A protein surface that mixes leucines and methionines with asparagines, lysines and glutamates poses a chemical problem: a binder must shield the greasy groups from water without leaving polar ones buried and unpaired. Here that surface belongs to a gamma-glutamylcyclotransferase family protein from Nitrospirota, possibly one domain of it, and the binder is a nanobody. All structures and outcomes come from computation, with nothing measured at the bench.

Target sequence: MHNLFIHGTLRRGCSNNNLLSGADFIGSAETAEDYALFMVDKKPLITKRPVSKIKGDVYSITEEMMTMVDRLKGNPRINKREVVSVKLEDGKTIEAWLYFHIHPLRNSVLIESGDYTEKKA

Starting nanobody: QVQLQESGGGLVQAGGSLRLSCAASGSDESFILMGWYRQAPGKQRELVAVIMGNLPIYADSVKGRFTISRDNAKNTVYLQMDSLRPEDTAVYYCNAMPAFNEDDFYWGQGTQVTVSS

Folding the sequences together gives this model.
Amino acid sequence: MHNLFIHGTLRRGCSNNNLLSGADFIGSAETAEDYALFMVDKKPLITKRPVSKIKGDVYSITEEMMTMVDRLKGNPRINKREVVSVKLEDGKTIEAWLYFHIHPLRNSVLIESGDYTEKKA
Amino acid sequence: QVQLQESGGGLVQAGGSLRLSCAASGSDESFILMGWYRQAPGKQRELVAVIMGNLPIYADSVKGRFTISRDNAKNTVYLQMDSLRPEDTAVYYCNAMPAFNEDDFYWGQGTQVTVSS
């Protein structure tokens, strides 16, 4: 079992959340450290540039689901996952995997809030 | 517009076999992932098996009993289900994710599999 921090289209209420059906939802969280959330061609991406806490959800997922997400994210050649600290809504800090984009960005839009939402202005 | 159509569900006795098929139509899109999830009454939908290129990925509960395969020329994914158990009873949903549009994840309408003891 692995804790995975979800910040983009896999979050609850977002288009791809059903890919995580059957995983244990741990809670809503934000990263303990500051990172940068960008949009590139409708894709939410995280880099290590310190801009804001990143909002997301934490799921406990199986090795099989981790293999699936690794392939979807292109780990390690496109994104590289690393363990980070995230703070749950109850104040508890846990470790979770986060995928970091490792290549230069073209036509990126910074989301200064660190909160990806598909349908909000 | 992509449509996924499942077939092959039904009623079978424990220890029996079924083969599910799911064909994608309405587009010539390539899919990076095709697969199967299932939902039993009162439970959340859960992963059964997916195939990404030539890499099959199975839930632990079905390893050794189920085999996923795909025919890329037909945009069709198959699930061979052997040694079926009553706990495999569920609606089985086909899914597919396009290679070039990460915003879309398609689901079929589901096919019922019922395993009697």

Numbering is sequential along each chain, not by an antibody scheme. Each round modifies the template, the best design so far.

Round 1 makes Ile32Lys/Tyr58Asn, in CDR1 and CDR2. The starting nanobody has no reliable placement, so neither old residue has assignable contacts. Through these substitutions, predicted affinity rises, and the variant becomes the template. A pose emerges with Lys32 grazing target Leu72 and Asn58 grazing target Glu64. Such light contacts do not explain the gain, and neither substitution can be credited alone.

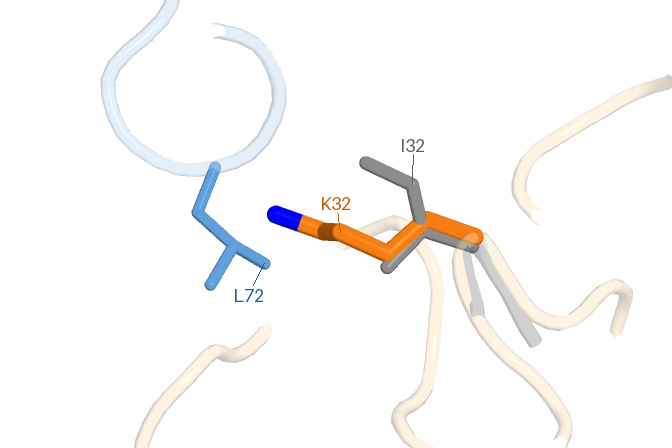
Ile32Lys beside target Leu72, with the old side chain gray, the new one orange and the target's residues blue. These views use one predicted model apiece and draw its polar contacts as dashes; some don't hold up in repeat predictions, and the text doesn't count them.

Round 2 tries Val50Glu in CDR2, where the valine rests against target Met68. The binder bearing it is predicted to engage far less tightly than the template. No dependable pose remains, probably because a carboxylate is costly to bury against methionine.

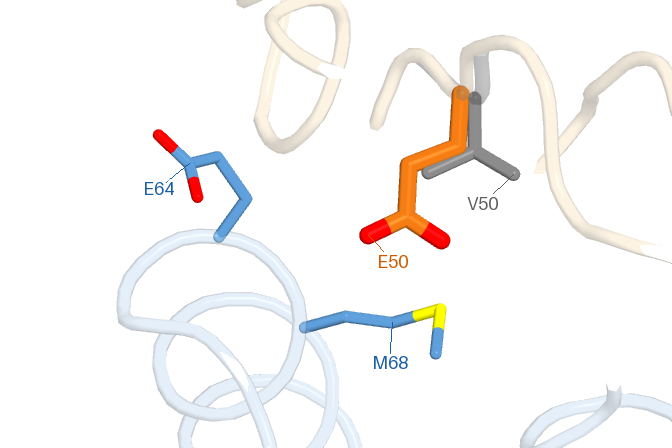
Val50Glu laid onto the earlier pose, with target Glu64 and Met68.

Round 3 pairs Ile57Ser/Asn58Arg in CDR2. The isoleucine lies across target Glu64, Thr67 and Met68 on a helix, while the asparagine brushes Glu64. In this variant, the modelled hold is far weaker. The binder has no settled position; lost nonpolar packing is a plausible cause, though the arginine may contribute.

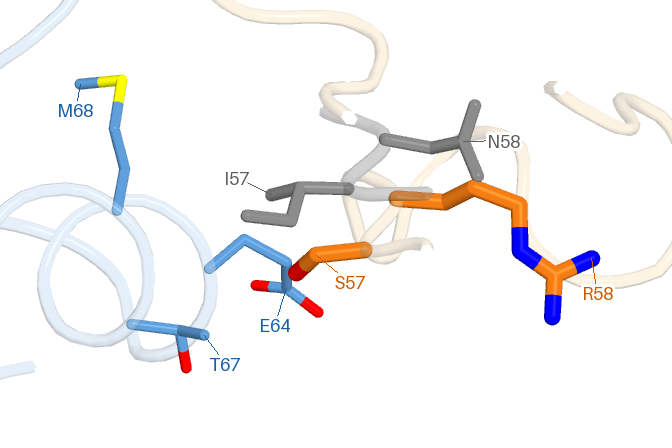
Ile57Ser/Asn58Arg with target Glu64, Thr67 and Met68.

Round 4 introduces Leu33Lys/Val50Asp, replacing CDR1 and CDR2 residues that both press on target Met68. With this pair, computed affinity falls sharply. Again no reliable pose forms, suggesting that the methionine needs nonpolar neighbours, although the two effects cannot be separated.

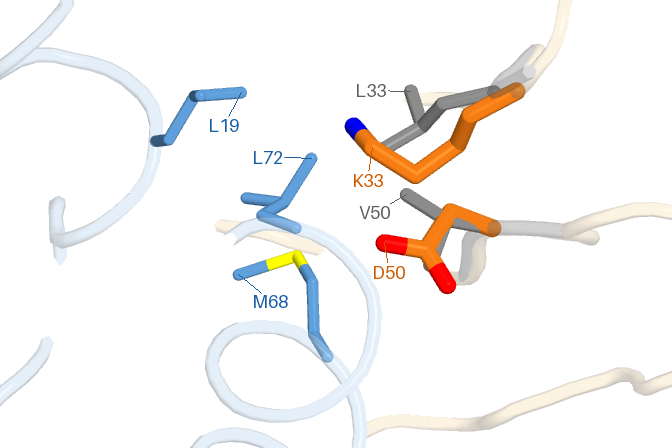
Leu33Lys/Val50Asp laid onto the earlier pose, with target Leu19, Met68 and Leu72.

Round 5 makes Met52Val in CDR2. The methionine contacts target Met68, Arg71 and Leu72, and its backbone hydrogen-bonds to Arg71. The binder bearing valine is predicted to engage more tightly and becomes the template. Val52 keeps only the packing against Arg71 and Leu72, but binder Lys32 and Leu33 now settle onto Leu72 too. The shorter side chain may let CDR1 approach the helix.

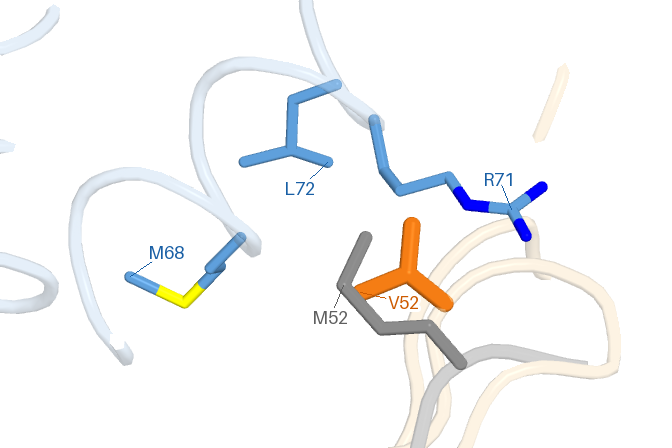
Met52Val with target Met68, Arg71 and Leu72.

Round 6 tries Ile57Asn, at the isoleucine spanning target Glu64, Thr67 and Met68. In this variant, the predicted hold is much weaker. The binder cannot be placed with confidence. Asparagine is not much smaller than isoleucine, so its polarity is the likelier problem.

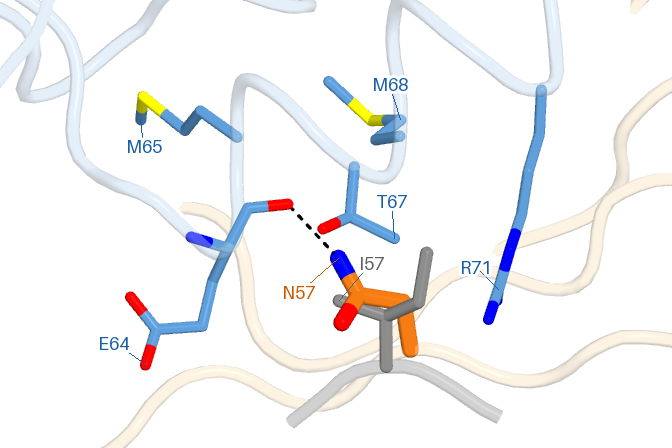
Ile57Asn with target Glu64, Met65, Thr67, Met68 and Arg71.

Round 7 puts Ile57Ala at the same helix contact. Through this substitution, modelled affinity drops steeply. The pose is again undefined, implying that nonpolar character is insufficient without the bulk to reach the helix.

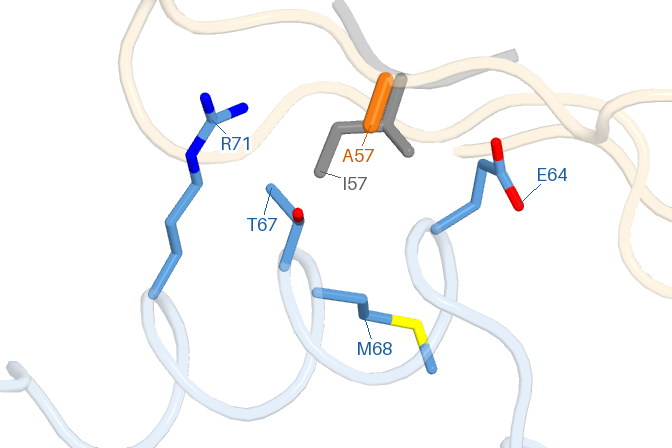
Ile57Ala with target Glu64, Thr67, Met68 and Arg71.

Round 8 makes Phe105Tyr in CDR3, where the ring lies against target Asn16 and Leu19. The binder bearing it is expected to engage about as tightly as the template, which stays. Tyrosine keeps both contacts, and the backbone of binder Asp60 gains a hydrogen bond to target Glu64. The shared ring appears to do the work.

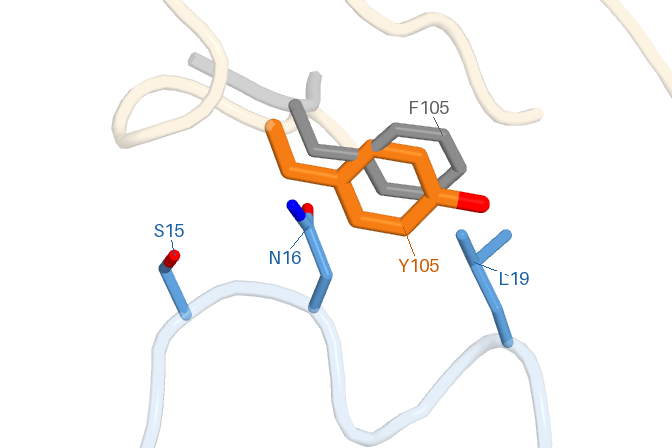
Phe105Tyr with target Ser15, Asn16 and Leu19.

Round 9 tries Phe100Ser, replacing a CDR3 ring that only skims target Lys43. In this variant, the computed hold is stronger, and the serine is carried forward. It makes no lasting target contact, but binder framework residue Arg45 gains a backbone-to-backbone hydrogen bond with target Gly22. Removing an underused ring may let the nanobody seat differently.

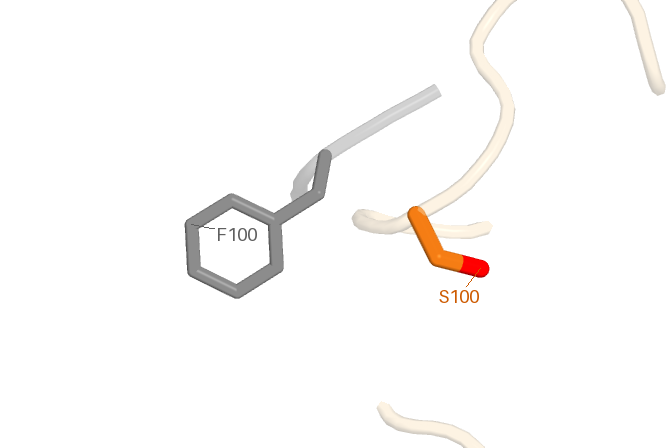
Phe100Ser, with no target residue close enough to be drawn.

Round 10 makes Asn54Gly in CDR2, where the asparagine just reaches target Arg71. With this substitution, predicted affinity holds roughly steady, and the template is unchanged. Gly54 has no persistent contact. Hydrogen bonds appear from binder Arg45, Gly53 and Asp103 to target Ser21, Arg71 and Tyr116, respectively, without evident benefit. Position 54 seems peripheral.

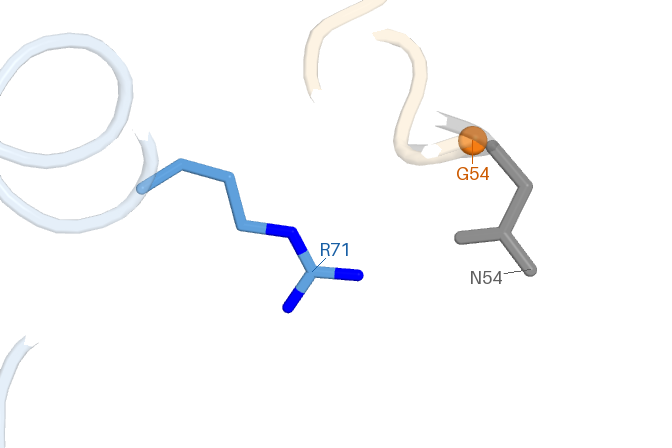
Asn54Gly with target Arg71.

Round 11 combines Gly53Asp/Asn58Tyr/Met97Val/Asp103Glu. In CDR2, Gly53 has no stable contact and Asn58 grazes target Glu64; in CDR3, Met97 leans on target Leu72 and the Asp103 backbone hydrogen-bonds to target Ser15. The binder bearing all four is predicted to engage more tightly and becomes the template.

Asp53 and Tyr58 remain marginal, while Val97 bridges target Leu19 and Leu72. Glu103 hydrogen-bonds with the side chain and backbone of target Thr9, lies against Lys43 and Pro44, and forms a salt bridge with Lys73. Among other shifts, binder Arg45 gains packing on target Asn17, and binder Val52 leaves Leu72. Glutamate's extra methylene plausibly brings its charge within reach of these partners, but no substitution is isolated.

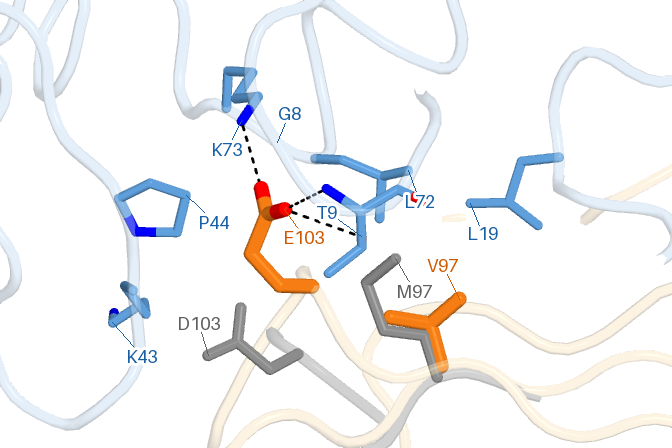
Asp103Glu and Met97Val, the old binder laid onto the new pose, with target Thr9, Leu19, Lys43, Pro44, Leu72 and Lys73.

Round 12 tries Ile57Lys, where the isoleucine still covers target Glu64, Thr67 and Met68. In this variant, the modelled hold is far weaker. No credible pose survives. Lysine could in principle pair with Glu64, but that apparently cannot replace branched hydrocarbon packing.

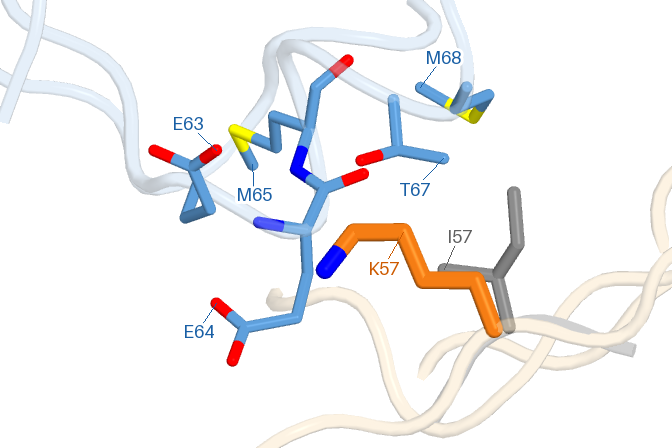
Ile57Lys laid onto the earlier pose, with target Glu63, Glu64, Met65, Thr67 and Met68.

Round 13 makes Ala59Tyr in CDR2, at an alanine in faint contact with target Glu64. Through this substitution, computed affinity falls a long way. Tyrosine finds no steady partner. Binder Phe105 gains target Asn16, but binder Gln44 and Arg45 lose their contacts with target Gly22 and Asn17. The large ring may shift the framework away.

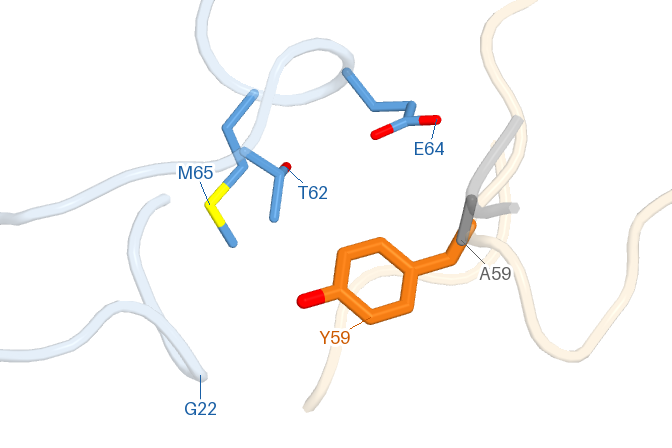
Ala59Tyr with target Gly22, Thr62, Glu64 and Met65.

Round 14 combines Leu33Val/Val52Leu/Ile57Gln/Phe105Leu. Leu33 touches target Met68 and Leu72, Val52 target Arg71, Ile57 its usual helix patch, and Phe105 now target Leu10, Asn18 and Leu19. The binder bearing these is predicted to engage far less tightly than the template. Its placement becomes uncertain. A polar residue at 57 fits the earlier losses, though any of the four could contribute.

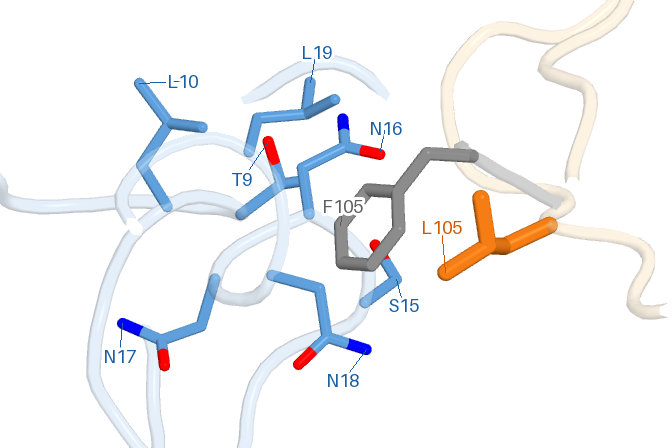
Phe105Leu with target Leu10, Asn16, Asn18, Leu19 and their neighbours.

Round 15 pairs Ile57Thr/Phe105Tyr, altering the contacts with target Glu64, Thr67 and Met68 and with target Leu10, Asn18 and Leu19. In this variant, the expected hold is much weaker. Thr57 keeps Glu64 and Thr67 and hydrogen-bonds to target Arg71, as do the backbones of binder Leu55 and Pro56, but it loses Met68. Tyr105 retains only Asn18. The new hydrogen bonds seem not to repay the lost packing. Tyrosine was tolerated on an earlier template, so suspicion leans toward threonine.

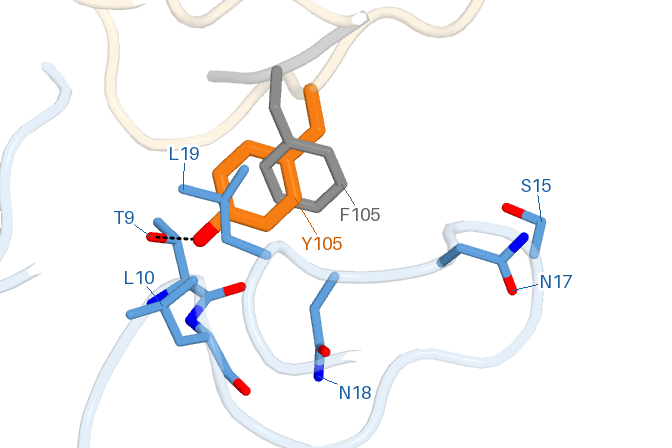
Phe105Tyr with target Leu10, Asn17, Asn18, Leu19 and their neighbours.

Round 16 tries Phe105Ala, at the ring resting on target Leu10, Asn18 and Leu19. With this substitution, predicted affinity falls. Alanine offers only a backbone hydrogen bond to target Asn16, and binder Val97 loses target Leu72. Gains elsewhere, including binder Leu47 against target Met68, apparently do not offset the missing ring.

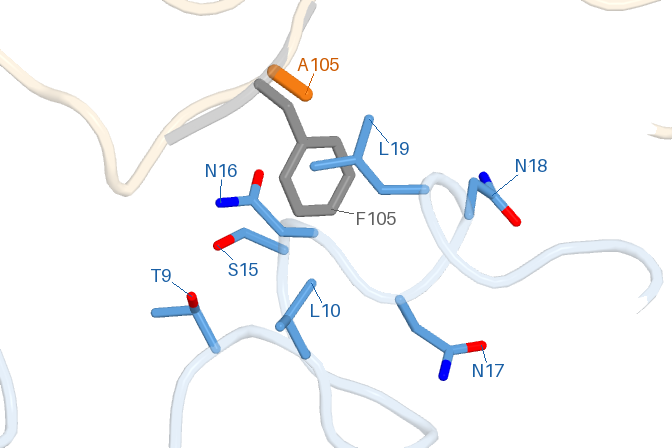
Phe105Ala with target Leu10, Asn16, Asn18, Leu19 and their neighbours.

Round 17 makes Ile57Thr/Ser100His. The isoleucine covers target Glu64, Thr67 and Met68, and the serine now brushes target Lys43. The binder bearing both is modelled to engage far less tightly than the template. His100 merely brushes Lys43 too, Thr57 again misses Met68, and binder Arg45 loses target Asn17 and Gly22. Both threonine variants point to the Met68 contact, although neither tests threonine alone.

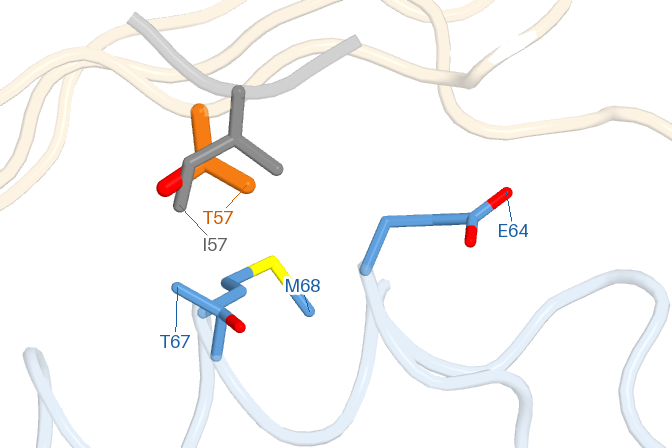
Ile57Thr with target Glu64, Thr67 and Met68.

The best design overall is the template from round 11. It carries Ile32Lys/Met52Val/Gly53Asp/Met97Val/Phe100Ser/Asp103Glu, with position 58 back to its original tyrosine. It is predicted to bind far better than the start, with moderate confidence in the modelled interface.

Final nanobody: QVQLQESGGGLVQAGGSLRLSCAASGSDESFKLMGWYRQAPGKQRELVAVIVDNLPIYADSVKGRFTISRDNAKNTVYLQMDSLRPEDTAVYYCNAVPASNEEDFYWGQGTQVTVSS

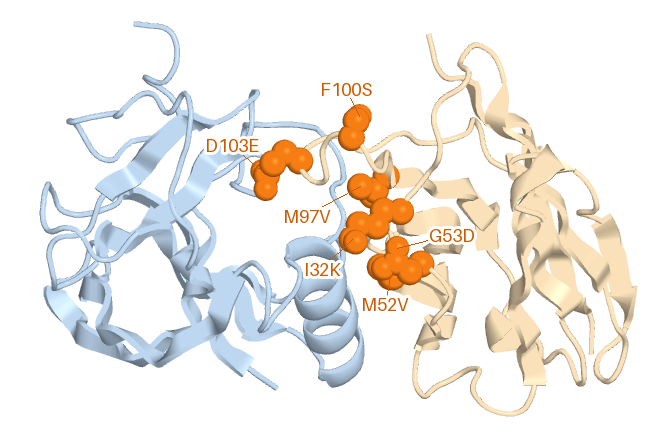
The whole final complex, target pale blue and binder pale orange, with side chains that differ from the start as orange spheres.

The predictions favor a nonpolar cover over target Met68 and Leu72, supplied by binder Leu33, Val50, Ile57 and Val97, with a compact Val52 against target Arg71. Ile57 has the strongest support, since every variant replacing it fares far worse. Binder position 105 appears to want an aromatic ring near target Leu19.

Around this core, the favored model pairs charges: binder Glu103 with target Lys73, binder Glu102 with target Lys43, and binder Lys63 with target Glu64. The nanobody's framework residues Tyr37, Gln44, Arg45 and Trp107 hold the target loop from Asn17 to Gly22. None of these surrounding residues is tested alone.

The predictions argue against charges facing target Met68, small or polar residues at binder position 57, a bulky ring at 59, phenylalanine at 100 and trimming 105 to alanine. They favor keeping the hydrophobic packing intact and placing polar partners around it.